# An antibody Fv against Ret finger protein-like 4A

A tyrosine stands out on one strand of Ret finger protein-like 4A, offering a broad aromatic face just ahead of a loop of proline and polar residues. This site is the target of an antibody Fv, modified here step by step. All structures and binding effects described are computed, and none has been measured.

Target sequence: MTLDVDTAQNHLIISDDLLSVYYTPQKQDRKKCAERFHPSPCVLGSSRFTSGRHYWEVVVGTSKEWDIGICKESINRKKAIYLSEKNGFWTVGVRGKKVYSASTDPLTLLLVNPRLHRVGIFLDMLENSVSFWDLSDGSHIYTFLKIPDTDPFRPFFSPASSYPEGDQEQVLSICPVTNPGIFGIPVNPQ

Starting design: VH: EVQLQQSGPELVKPGASVKMSCKASGYTSSLDEIHWVKQKPGQGLEWIGFINAFLGVKKYNEKFKGKATLTSDKSSSTAYMELSSLTSKDSAVYYCARLNYAYNRIDYWGQGTTLTVSS VL: DVLMTQTPLSLPVSLGDQASISCRSSQSLVYNEGNTLLEWYLQKPGQSPKLLIYKASNRFSGVPDRFSGSGSGTDFTLKISRVEAEDLGVYYCFQILHLPATFGGGTKLEIK

The two are predicted to dock like this:
Amino acid sequence: MTLDVDTAQNHLIISDDLLSVYYTPQKQDRKKCAERFHPSPCVLGSSRFTSGRHYWEVVVGTSKEWDIGICKESINRKKAIYLSEKNGFWTVGVRGKKVYSASTDPLTLLLVNPRLHRVGIFLDMLENSVSFWDLSDGSHIYTFLKIPDTDPFRPFFSPASSYPEGDQEQVLSICPVTNPGIFGIPVNPQ
Amino acid sequence: EVQLQQSGPELVKPGASVKMSCKASGYTSSLDEIHWVKQKPGQGLEWIGFINAFLGVKKYNEKFKGKATLTSDKSSSTAYMELSSLTSKDSAVYYCARLNYAYNRIDYWGQGTTLTVSS
Amino acid sequence: DVLMTQTPLSLPVSLGDQASISCRSSQSLVYNEGNTLLEWYLQKPGQSPKLLIYKASNRFSGVPDRFSGSGSGTDFTLKISRVEAEDLGVYYCFQILHLPATFGGGTKLEIK
């Protein structure tokens, strides 16, 4: 899995290895593309999920502003994004004042260990669910149930788009899965 | 305190290439950038491009594509600029400068590297 | 490319005078609410540029309070309330919001 540069909003910078994304005030001069988000600072993963079970990990580091998860491939990328299940987004994130939430309507506040730095995401299309795990201690963060299976899903990433005081590390990174069984999560190697 | 130490002056013949360095110390963030700027004698400042040493991201001013090549060594916190196919028009002082990502400002500059391309 | 136009090109002063330098950009430098990405530098002879003002009006660390920046959108001003000998040199405005980043042509502050 890598980041899909053709979907990246023009204020996002993607690393040369296509695994890391961060926000910049400088608008990037990229080819106009129907798949590109505008104006919301979002990017998709390269994977396209139509069936089965999928697992990936995201390093969020010490950033206090991000959203990660999945979305429908069919979402309108050319409008301001409001993250909700109804709009086709199944995400966990943190914005302002270290408040963690899931993208429900209304949003669900989450109790997350402030040491969170790495999130495991498990998409189970056989059970129509997506779950989020704190990999620092293996604890469960949130599970969306009864997700629709009418459209393909794509990995979704939205990094910080402001310059908050404190930590300057506002990078989201896709990481190689090191030990998928450590948390008791069944992982399909395919 | 951030310091940028640039390599010493260069005297080269037309048609040659030169590679100059910029070593950063006294900070940092993985998102900070090293920017490069050209100044001909008695003239203003012209932006060349930047590199992020940690993520390998680089951008060039179109005027310098094919002339300048930016690289970095992450382990030594050193950025490099190579100038190729040198002519007398390339004779200038070349500066590196740090962009502080958190403030989106270029705040600290190296001392400059003087390049003279002999006639 | 964003054109940065400075006026005047040369500004002769007596020590103790007020000085005012103008910079105009061909495009807005407003990034978002309350953030305008314009910087001012002083370059003394034989030295590298040094940052004076960032985000149009914020003094950088160690810059005397006789320096002030103002302006919004496309029109910007640097003021020096009482010119001192150490203030002599060439002043540049600079933008990096729109790549390629561009500098103004410079304003030389010199003794009459």
């Amino acid at each position: 899995m890598t980041l899909d540069v053709d979907t990246a909003q023009n204020h996002l910078i993607i690393s040369d290895d296509l695994l890391s994304v961060y926000y910049t005030p400088q608008k990037q001069d990229r080819k106009k593309c129907a798949e590109r988000f505008h104006p919301s600072p979002c990017v998709l993963g390269s994977s396209r999920f139509t069936s089965g079970r999928h697992y990936w990990e995201v390093v969020v580091g010490t950033s206090k502003e991000w959203d990660i998860g999945i979305c429908k491939e069919s979402i309108n990328r050319k409008k301001a994004i409001y993250l909700s299940e109804k709009n086709g987004f199944w995400t966990v994130g943190v914005r302002g004042k270290k408040v963690y939430s899931a993208s429900t309507d209304p949003l669900t506040l989450l109790l997350v260990n402030p040491r969170l730095h790495r999130v495991g995401i498990f998409l189970d299309m056989l059970e129509n669910s997506v779950s989020f795990w704190d990999l620092s201690d293996g604890s469960h963060i949130y599970t969306f149930l009864k997700i629709p299976d009418t459209d393909p899903f794509r990995p979704f990433f939205s990094p910080a788009s402001s310059y908050p005081e404190g930590d300057q590390e506002q990078v989201l990174s896709i990481c190689p899965v090191t030990n998928p069984g450590i948390f008791g999560i069944p992982v399909n190697p395919q | 305190e951030v310091q940028l130490q640039q390599s010493g002056p260069e005297l080269v013949k037309p048609g040659a290439s030169v590679k100059m360095s910029c070593k950063a110390s006294g900070y940092t963030s993985s998102l900070d950038e090293i920017h490069w700027v050209k100044q001909k004698p008695g003239q203003g400042l012209e932006w060349i491009g930047f590199i992020n040493a940690f993520l390998g991201v680089k951008k060039y001013n179109e005027k310098f594509k094919g002339k300048a090549t930016l690289t970095s060594d992450k382990s030594s916190s050193t950025a490099y600029m190579e100038l190729s196919s040198l002519t007398s028009k390339d004779s200038a002082v070349y500066y590196c400068a740090r962009l502080n990502y958190a403030y989106n400002r270029i705040d600290y500059w190296g001392q400059g590297t003087t390049l003279t391309v002999s006639s | 490319d964003v054109l940065m136009t400075q006026t005047p090109l040369s500004l002769p002063v007596s020590l103790g005078d007020q000085a005012s330098i103008s910079c105009r950009s061909s495009q807005s430098l407003v990034y978002n609410e309350g953030n305008t990405l314009l910087e001012w530098y002083l370059q003394k002879p034989g030295q590298s540029p040094k940052l004076l003002i960032y985000k149009a009006s914020n003094r950088f660390s160690g810059v005397p309070d006789r320096f002030s920046g103002s302006g919004s959108g496309t029109d910007f001003t640097l003021k020096i309330s009482r010119v001192e000998a150490e203030d002599l040199g060439v002043y540049y405005c600079f933008q990096i919001l729109h790549l390629p980043a561009t500098f103004g042509g410079g304003t030389k502050l010199e003794i009459k």

Numbering runs sequentially along each chain, without an antibody numbering scheme. H: and L: mark the binder's heavy and light chains, and unprefixed residues belong to the target.

In the starting model, H:L31, H:L55 and H:Y101 gather around that tyrosine, Y22. The light chain and H:N104 meet the loop at P25 and Q26. Each step is compared with the baseline, the best design so far, which is initially this one.

## Step 1: H:S29Y, H:L55F, L:I96R, L:L99S

The predicted verdict on these four mutations is a large loss. In the baseline, H:S29 lies against Q168 and H:L55 against Y22, while L:I96 and L:L99 hold Q26 through a backbone hydrogen bond and packing, respectively. The variant has no reliable pose, so the damage cannot be traced to any one change. The starting design stays.

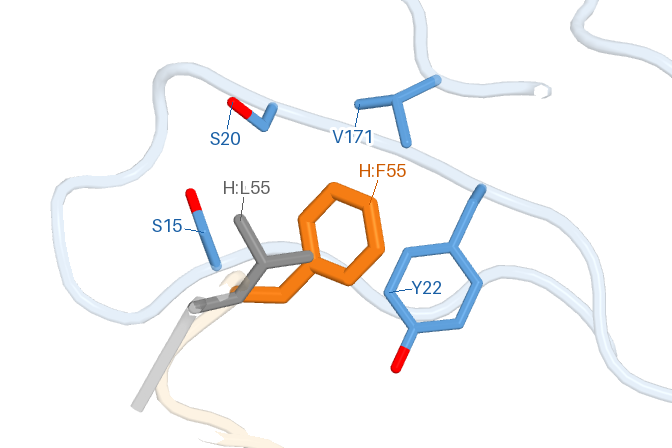
H:L55F, overlaid on the earlier pose near S15, S20, Y22 and V171, with the old side chain gray, the new one orange and target residues blue. Only one of the repeated predictions is pictured each time, with dashes for its possible hydrogen bonds; the text counts only contacts that most of the models share.

## Step 2: H:N104Y, L:Y31W, L:L97Y

The thing to know about this trio is that it strengthens the predicted interaction. In CDR-H3, H:Y104 keeps the asparagine's contacts with P25 and Y163, packs against Q26, and hydrogen-bonds to T24 instead of Q26. L:W31 preserves the tyrosine's hydrogen bond to Y23 and its packing on Y23, P25 and Y163. In CDR-L3, L:Y97 trades P25 for H11 and K27, pairing backbones with the latter.

Larger aromatic surfaces plausibly cover this loop better, though the credit is shared. All three mutations enter the baseline.

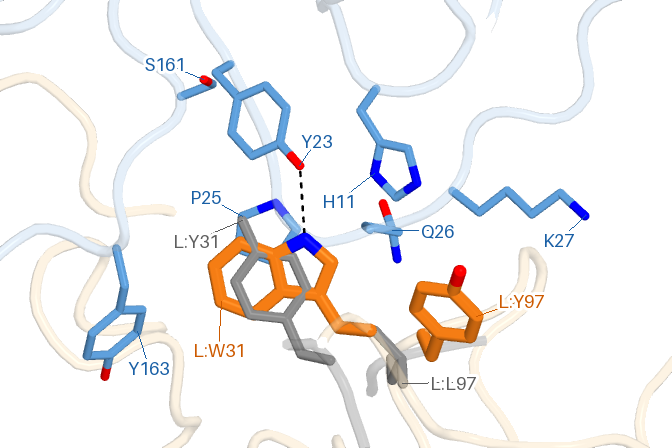
L:Y31W and L:L97Y beside H11, Y23, P25, K27 and Y163.

## Step 3: H:Y104N, L:Y97F

I'd call this pair a loser for predicted binding. H:N104 regains its hydrogen bond to Q26 and still touches P25, but gives up T24 and Y163. L:F97 keeps the backbone bond to K27 while its packing shifts from H11 and K27 to P25, and L:I96 now rests against Q26. Either the lost ring or the lost hydroxyl could be responsible. Both tyrosines stay.

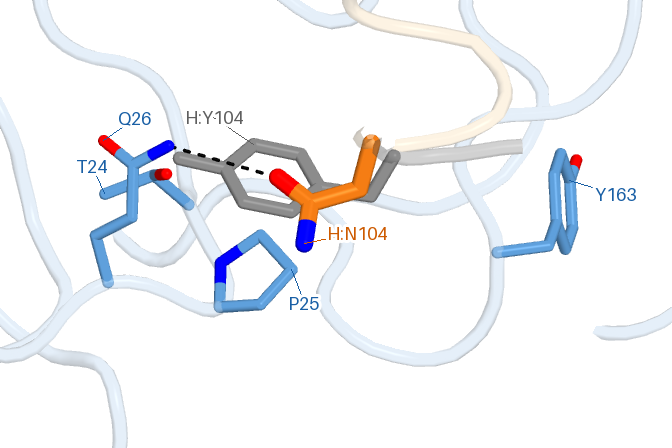
H:Y104N beside T24, P25, Q26 and Y163.

## Step 4: H:L31Q, H:A102M, L:Y97T

With these three changes, computed binding deteriorates sharply, and no dependable pose emerges. Glutamine puts a polar amide where H:L31 meets Y22 and V171, and threonine removes the ring lying on H11 and K27. Methionine adds bulk where H:A102 only grazes Y163, P164 and G166. Lost nonpolar packing is one plausible cause. None is kept.

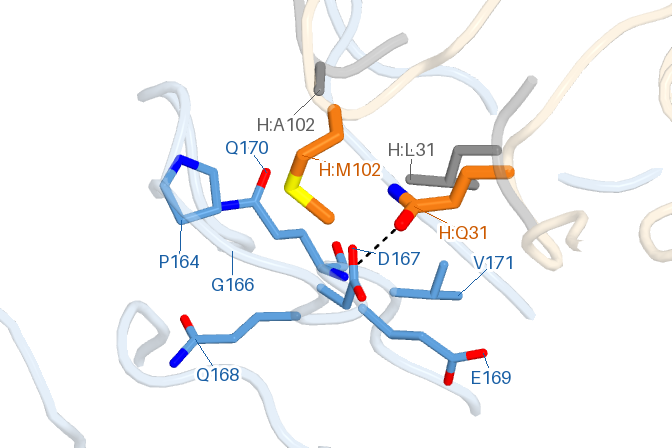
H:A102M and H:L31Q near P164, G166, Q170 and V171.

## Step 5: H:Y101L, L:I96G, L:Y97W

This variant is predicted to be far less able to bind, and cannot be placed with confidence. H:Y101 packs on Y22 and hydrogen-bonds to the Y23 backbone, a double role that leucine's side chain cannot fill. Glycine may loosen the CDR-L3 backbone that bonds to Q26, and tryptophan may crowd H11 and K27. The baseline stands.

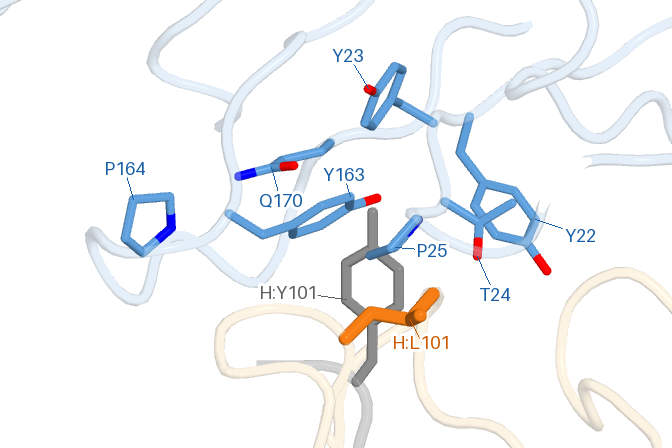
H:Y101L near Y22, Y23 and Y163.

## Step 6: H:L31S, H:F50I

Following these two mutations, the Fv is expected to bind much more weakly, with no settled pose. Serine is too short and polar to reproduce leucine's packing on Y22 and V171. H:F50 only brushes Q26, which makes H:L31S the likelier culprit, although the phenylalanine could also support the Fv's own loops. Both are dropped.

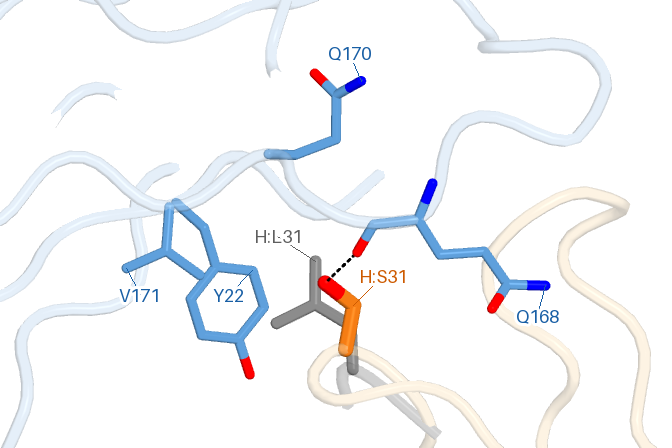
H:L31S near Y22 and V171.

## Step 7: H:S29Y, H:L31Y, H:L55D, L:Y97F

The computed verdict here is a heavy loss, without a trustworthy pose. Both H:L31 and H:L55 pack on Y22 and V171 in the baseline. One becomes bulkier and the other charged, and aspartate is a poor partner for a nonpolar patch. H:S29 has only a glancing contact with D167 to lose, while L:Y97F removes a hydroxyl from the ring by H11 and K27. Nothing carries forward.

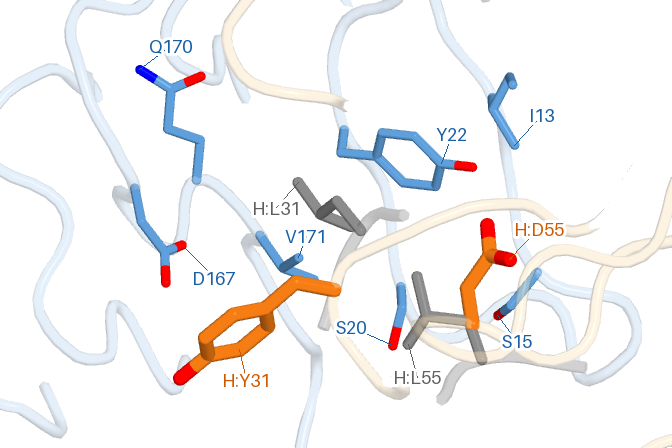
H:L55D and H:L31Y, overlaid on the earlier pose near S15, S20, Y22 and V171.

## Step 8: H:Y27F, H:Y101L, H:A102R

The main point about this set is that it greatly weakens the modelled interaction, leaving the pose uncertain. H:Y27 has no steady target contact, and arginine brings a long, charged side chain toward Y163, P164 and G166. As in step 5, suspicion falls on losing H:Y101's hold on Y22 and Y23. The baseline is unchanged.

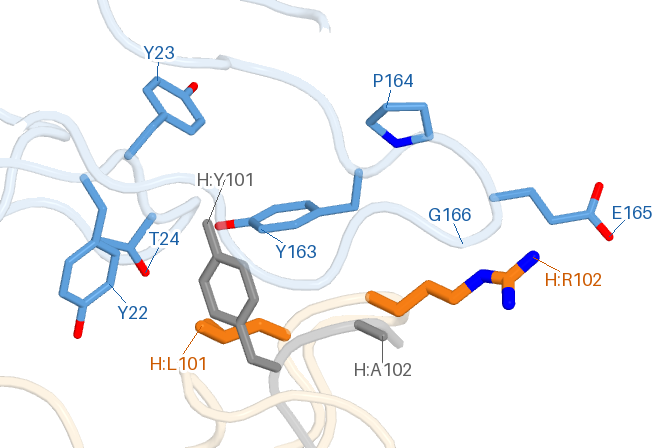
H:Y101L and H:A102R near Y22, Y23, Y163, P164 and G166.

## Step 9: H:S30D, H:F50M, H:A102K, H:Y104F

I'd call this combination a predicted winner. H:K102 turns alanine's marginal contact into packing on G166 and a backbone hydrogen bond to Y163. H:F104 loses the bond to T24 but keeps its packing on P25, Q26 and Y163, and gains a backbone hydrogen bond involving Y163. H:Y101 also reaches Q170. H:D30 and H:M50 give up faint contacts with E169 and Q26.

A closer fit of CDR-H3 against the Y163 loop may explain the gain, and the hydroxyl at H:104 appears dispensable. All four join the baseline.

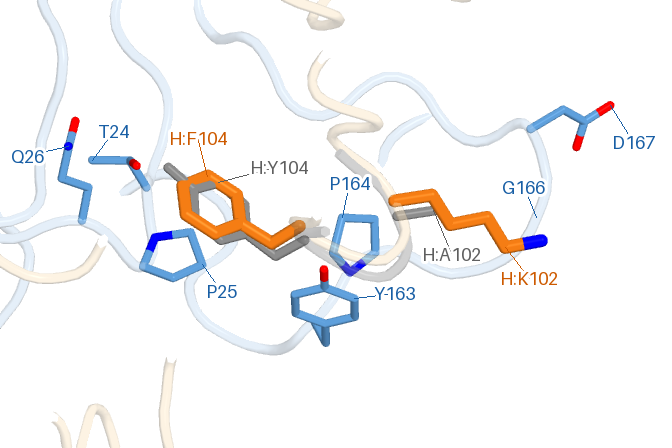
H:Y104F and H:A102K beside T24, P25, Q26, Y163 and G166.

## Step 10: H:L31A, H:K59V, H:Y101L, H:Y103F

Against the new baseline, predicted binding falls steeply with these four, and no credible pose remains. H:L31A and H:Y101L shrink side chains that rest on Y22, and valine cannot make H:K59's hydrogen bond to Q28. H:Y103's link to Y163 is a backbone bond, which phenylalanine could in principle keep. The set is discarded.

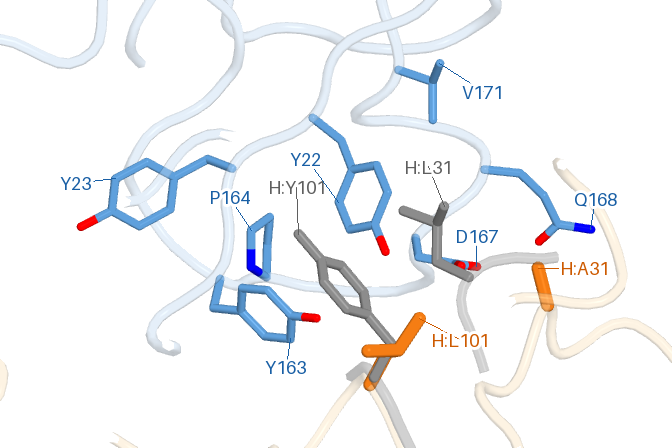
H:Y101L and H:L31A near Y22, Y23, Y163 and V171.

## Step 11: H:L31Y, H:Y101V, L:Y97K

These mutations are expected to leave the Fv much less able to bind, and its placement is unresolved. Tyrosine at H:31 evidently does not compensate for removing the ring at H:101, although both positions border Y22. Lysine at L:97 also brings positive charge toward K27, where repulsion is possible. The baseline holds.

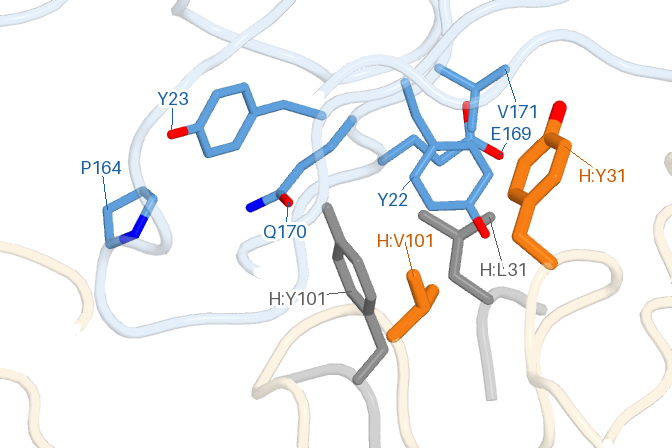
H:Y101V and H:L31Y near Y22, Y23, Q170 and V171.

## Step 12: H:V57L, H:Y101L, L:W31Y

After these three changes, modelled binding is far weaker and the pose unreliable. H:V57L lengthens the side chain touching I13, and L:W31Y reduces the ring covering Y23, P25 and Y163. Since tyrosine at L:31 makes those same contacts in the starting design, the recurring loss of H:Y101 is the stronger suspect. None is adopted.

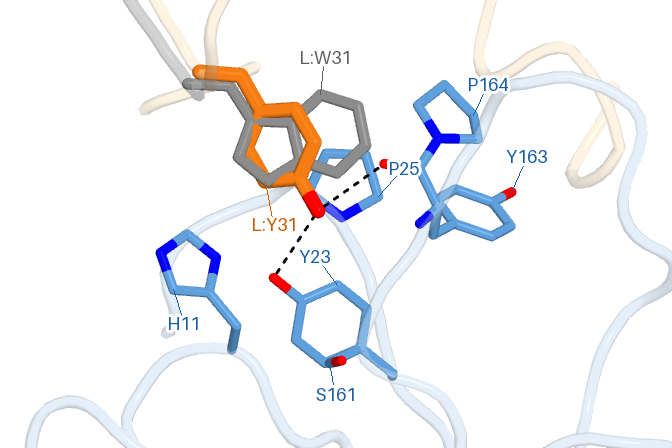
L:W31Y near Y23, P25 and Y163.

## Step 13: H:K102A, H:F104N, L:W31Y, L:Y97L

The verdict on these four reversions is a large predicted loss, with no convincing pose. They restore the starting residues at positions that contact P25, Q26, K27 and the Y163 loop. Only H:D30 and H:M50 remain from earlier steps, which suggests that the gains depend on the larger side chains as a group. The baseline keeps them.

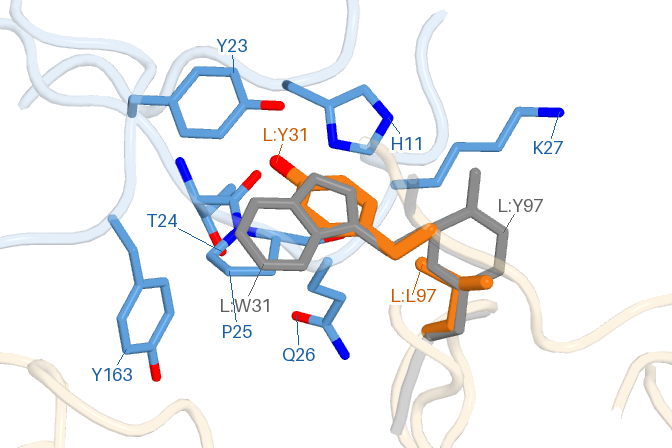
L:W31Y and L:Y97L, overlaid on the earlier pose near H11, Y23, P25, K27 and Y163.

## Step 14: H:E33Q, H:L55F, H:F104Q, L:W31Y

What matters about this set is that it severely weakens the computed interaction, and no clear pose is found. H:F104Q and L:W31Y both reduce aromatic cover over P25 and Y163. H:E33Q removes a charge at the fringe of Y22, and H:L55F enlarges a side chain on Y22 and V171. Their effects cannot be separated, and all are set aside.

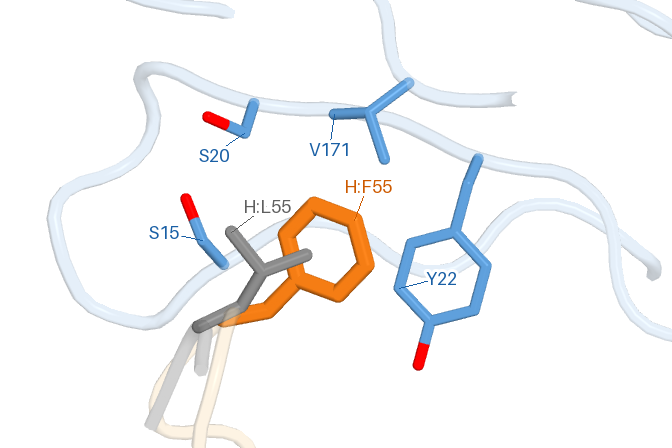
H:L55F, overlaid on the earlier pose near S15, S20, Y22 and V171.

## Step 15: H:F54K, H:L55F

I'd count this CDR-H2 pair as a winner for predicted binding. H:F55 keeps leucine's packing on Y22 and V171, extends it to S15 and S20, and forms a backbone-to-backbone hydrogen bond with D16. H:Y101 loses Q170. Position H:54 has no steady target contact before or after, so contacts do not explain any part it plays.

The broader ring seems to suit this strand surface. H:L55F also appears in steps 1 and 14, so those losses may stem from its companions, or it may need H:K54. Both mutations are kept.

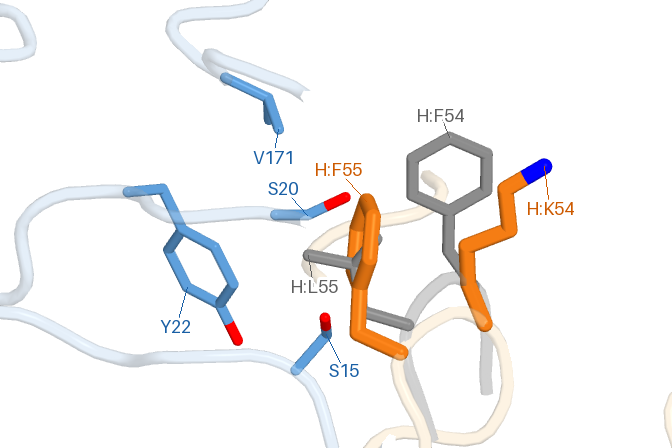
H:L55F and H:F54K near S15, S20, Y22 and V171.

## The resulting design

The step 15 design is the best overall, with a confidently modelled interface and far better predicted binding than the start. It carries H:S30D, H:F50M, H:F54K, H:L55F, H:A102K, H:N104F, L:Y31W and L:L97Y.

Final design: VH: EVQLQQSGPELVKPGASVKMSCKASGYTSDLDEIHWVKQKPGQGLEWIGMINAKFGVKKYNEKFKGKATLTSDKSSSTAYMELSSLTSKDSAVYYCARLNYKYFRIDYWGQGTTLTVSS VL: DVLMTQTPLSLPVSLGDQASISCRSSQSLVWNEGNTLLEWYLQKPGQSPKLLIYKASNRFSGVPDRFSGSGSGTDFTLKISRVEAEDLGVYYCFQIYHLPATFGGGTKLEIK

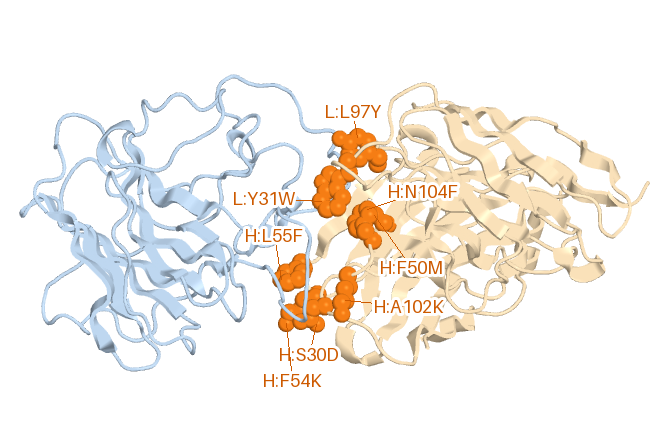
The final complex, with the target pale blue, the binder pale orange and side chains that differ from the start as orange spheres.

## What this target wants from a binder

The predictions favor nonpolar and aromatic cover around Y22 and V171: leucine at H:31, phenylalanine at H:55, and tyrosine at H:101, which also bonds to the Y23 backbone. Along Y23 to K27 they favor rings, namely phenylalanine or tyrosine at H:104, tryptophan at L:31 and tyrosine at L:97. Hydrogen bonds from H:K59 to Q28 and from the L:I96 backbone to Q26 persist. The Y163 contacts seen along the way are not evident in the final model and deserve less weight.

The models argue against replacing H:L31 or H:Y101, since every variant that does so fares far worse, though always alongside other mutations. They also discourage small polar residues at H:104. Finally, H:D30 ends up near the like-charged E169, so its presence in the best design is no reason to place acidic residues there.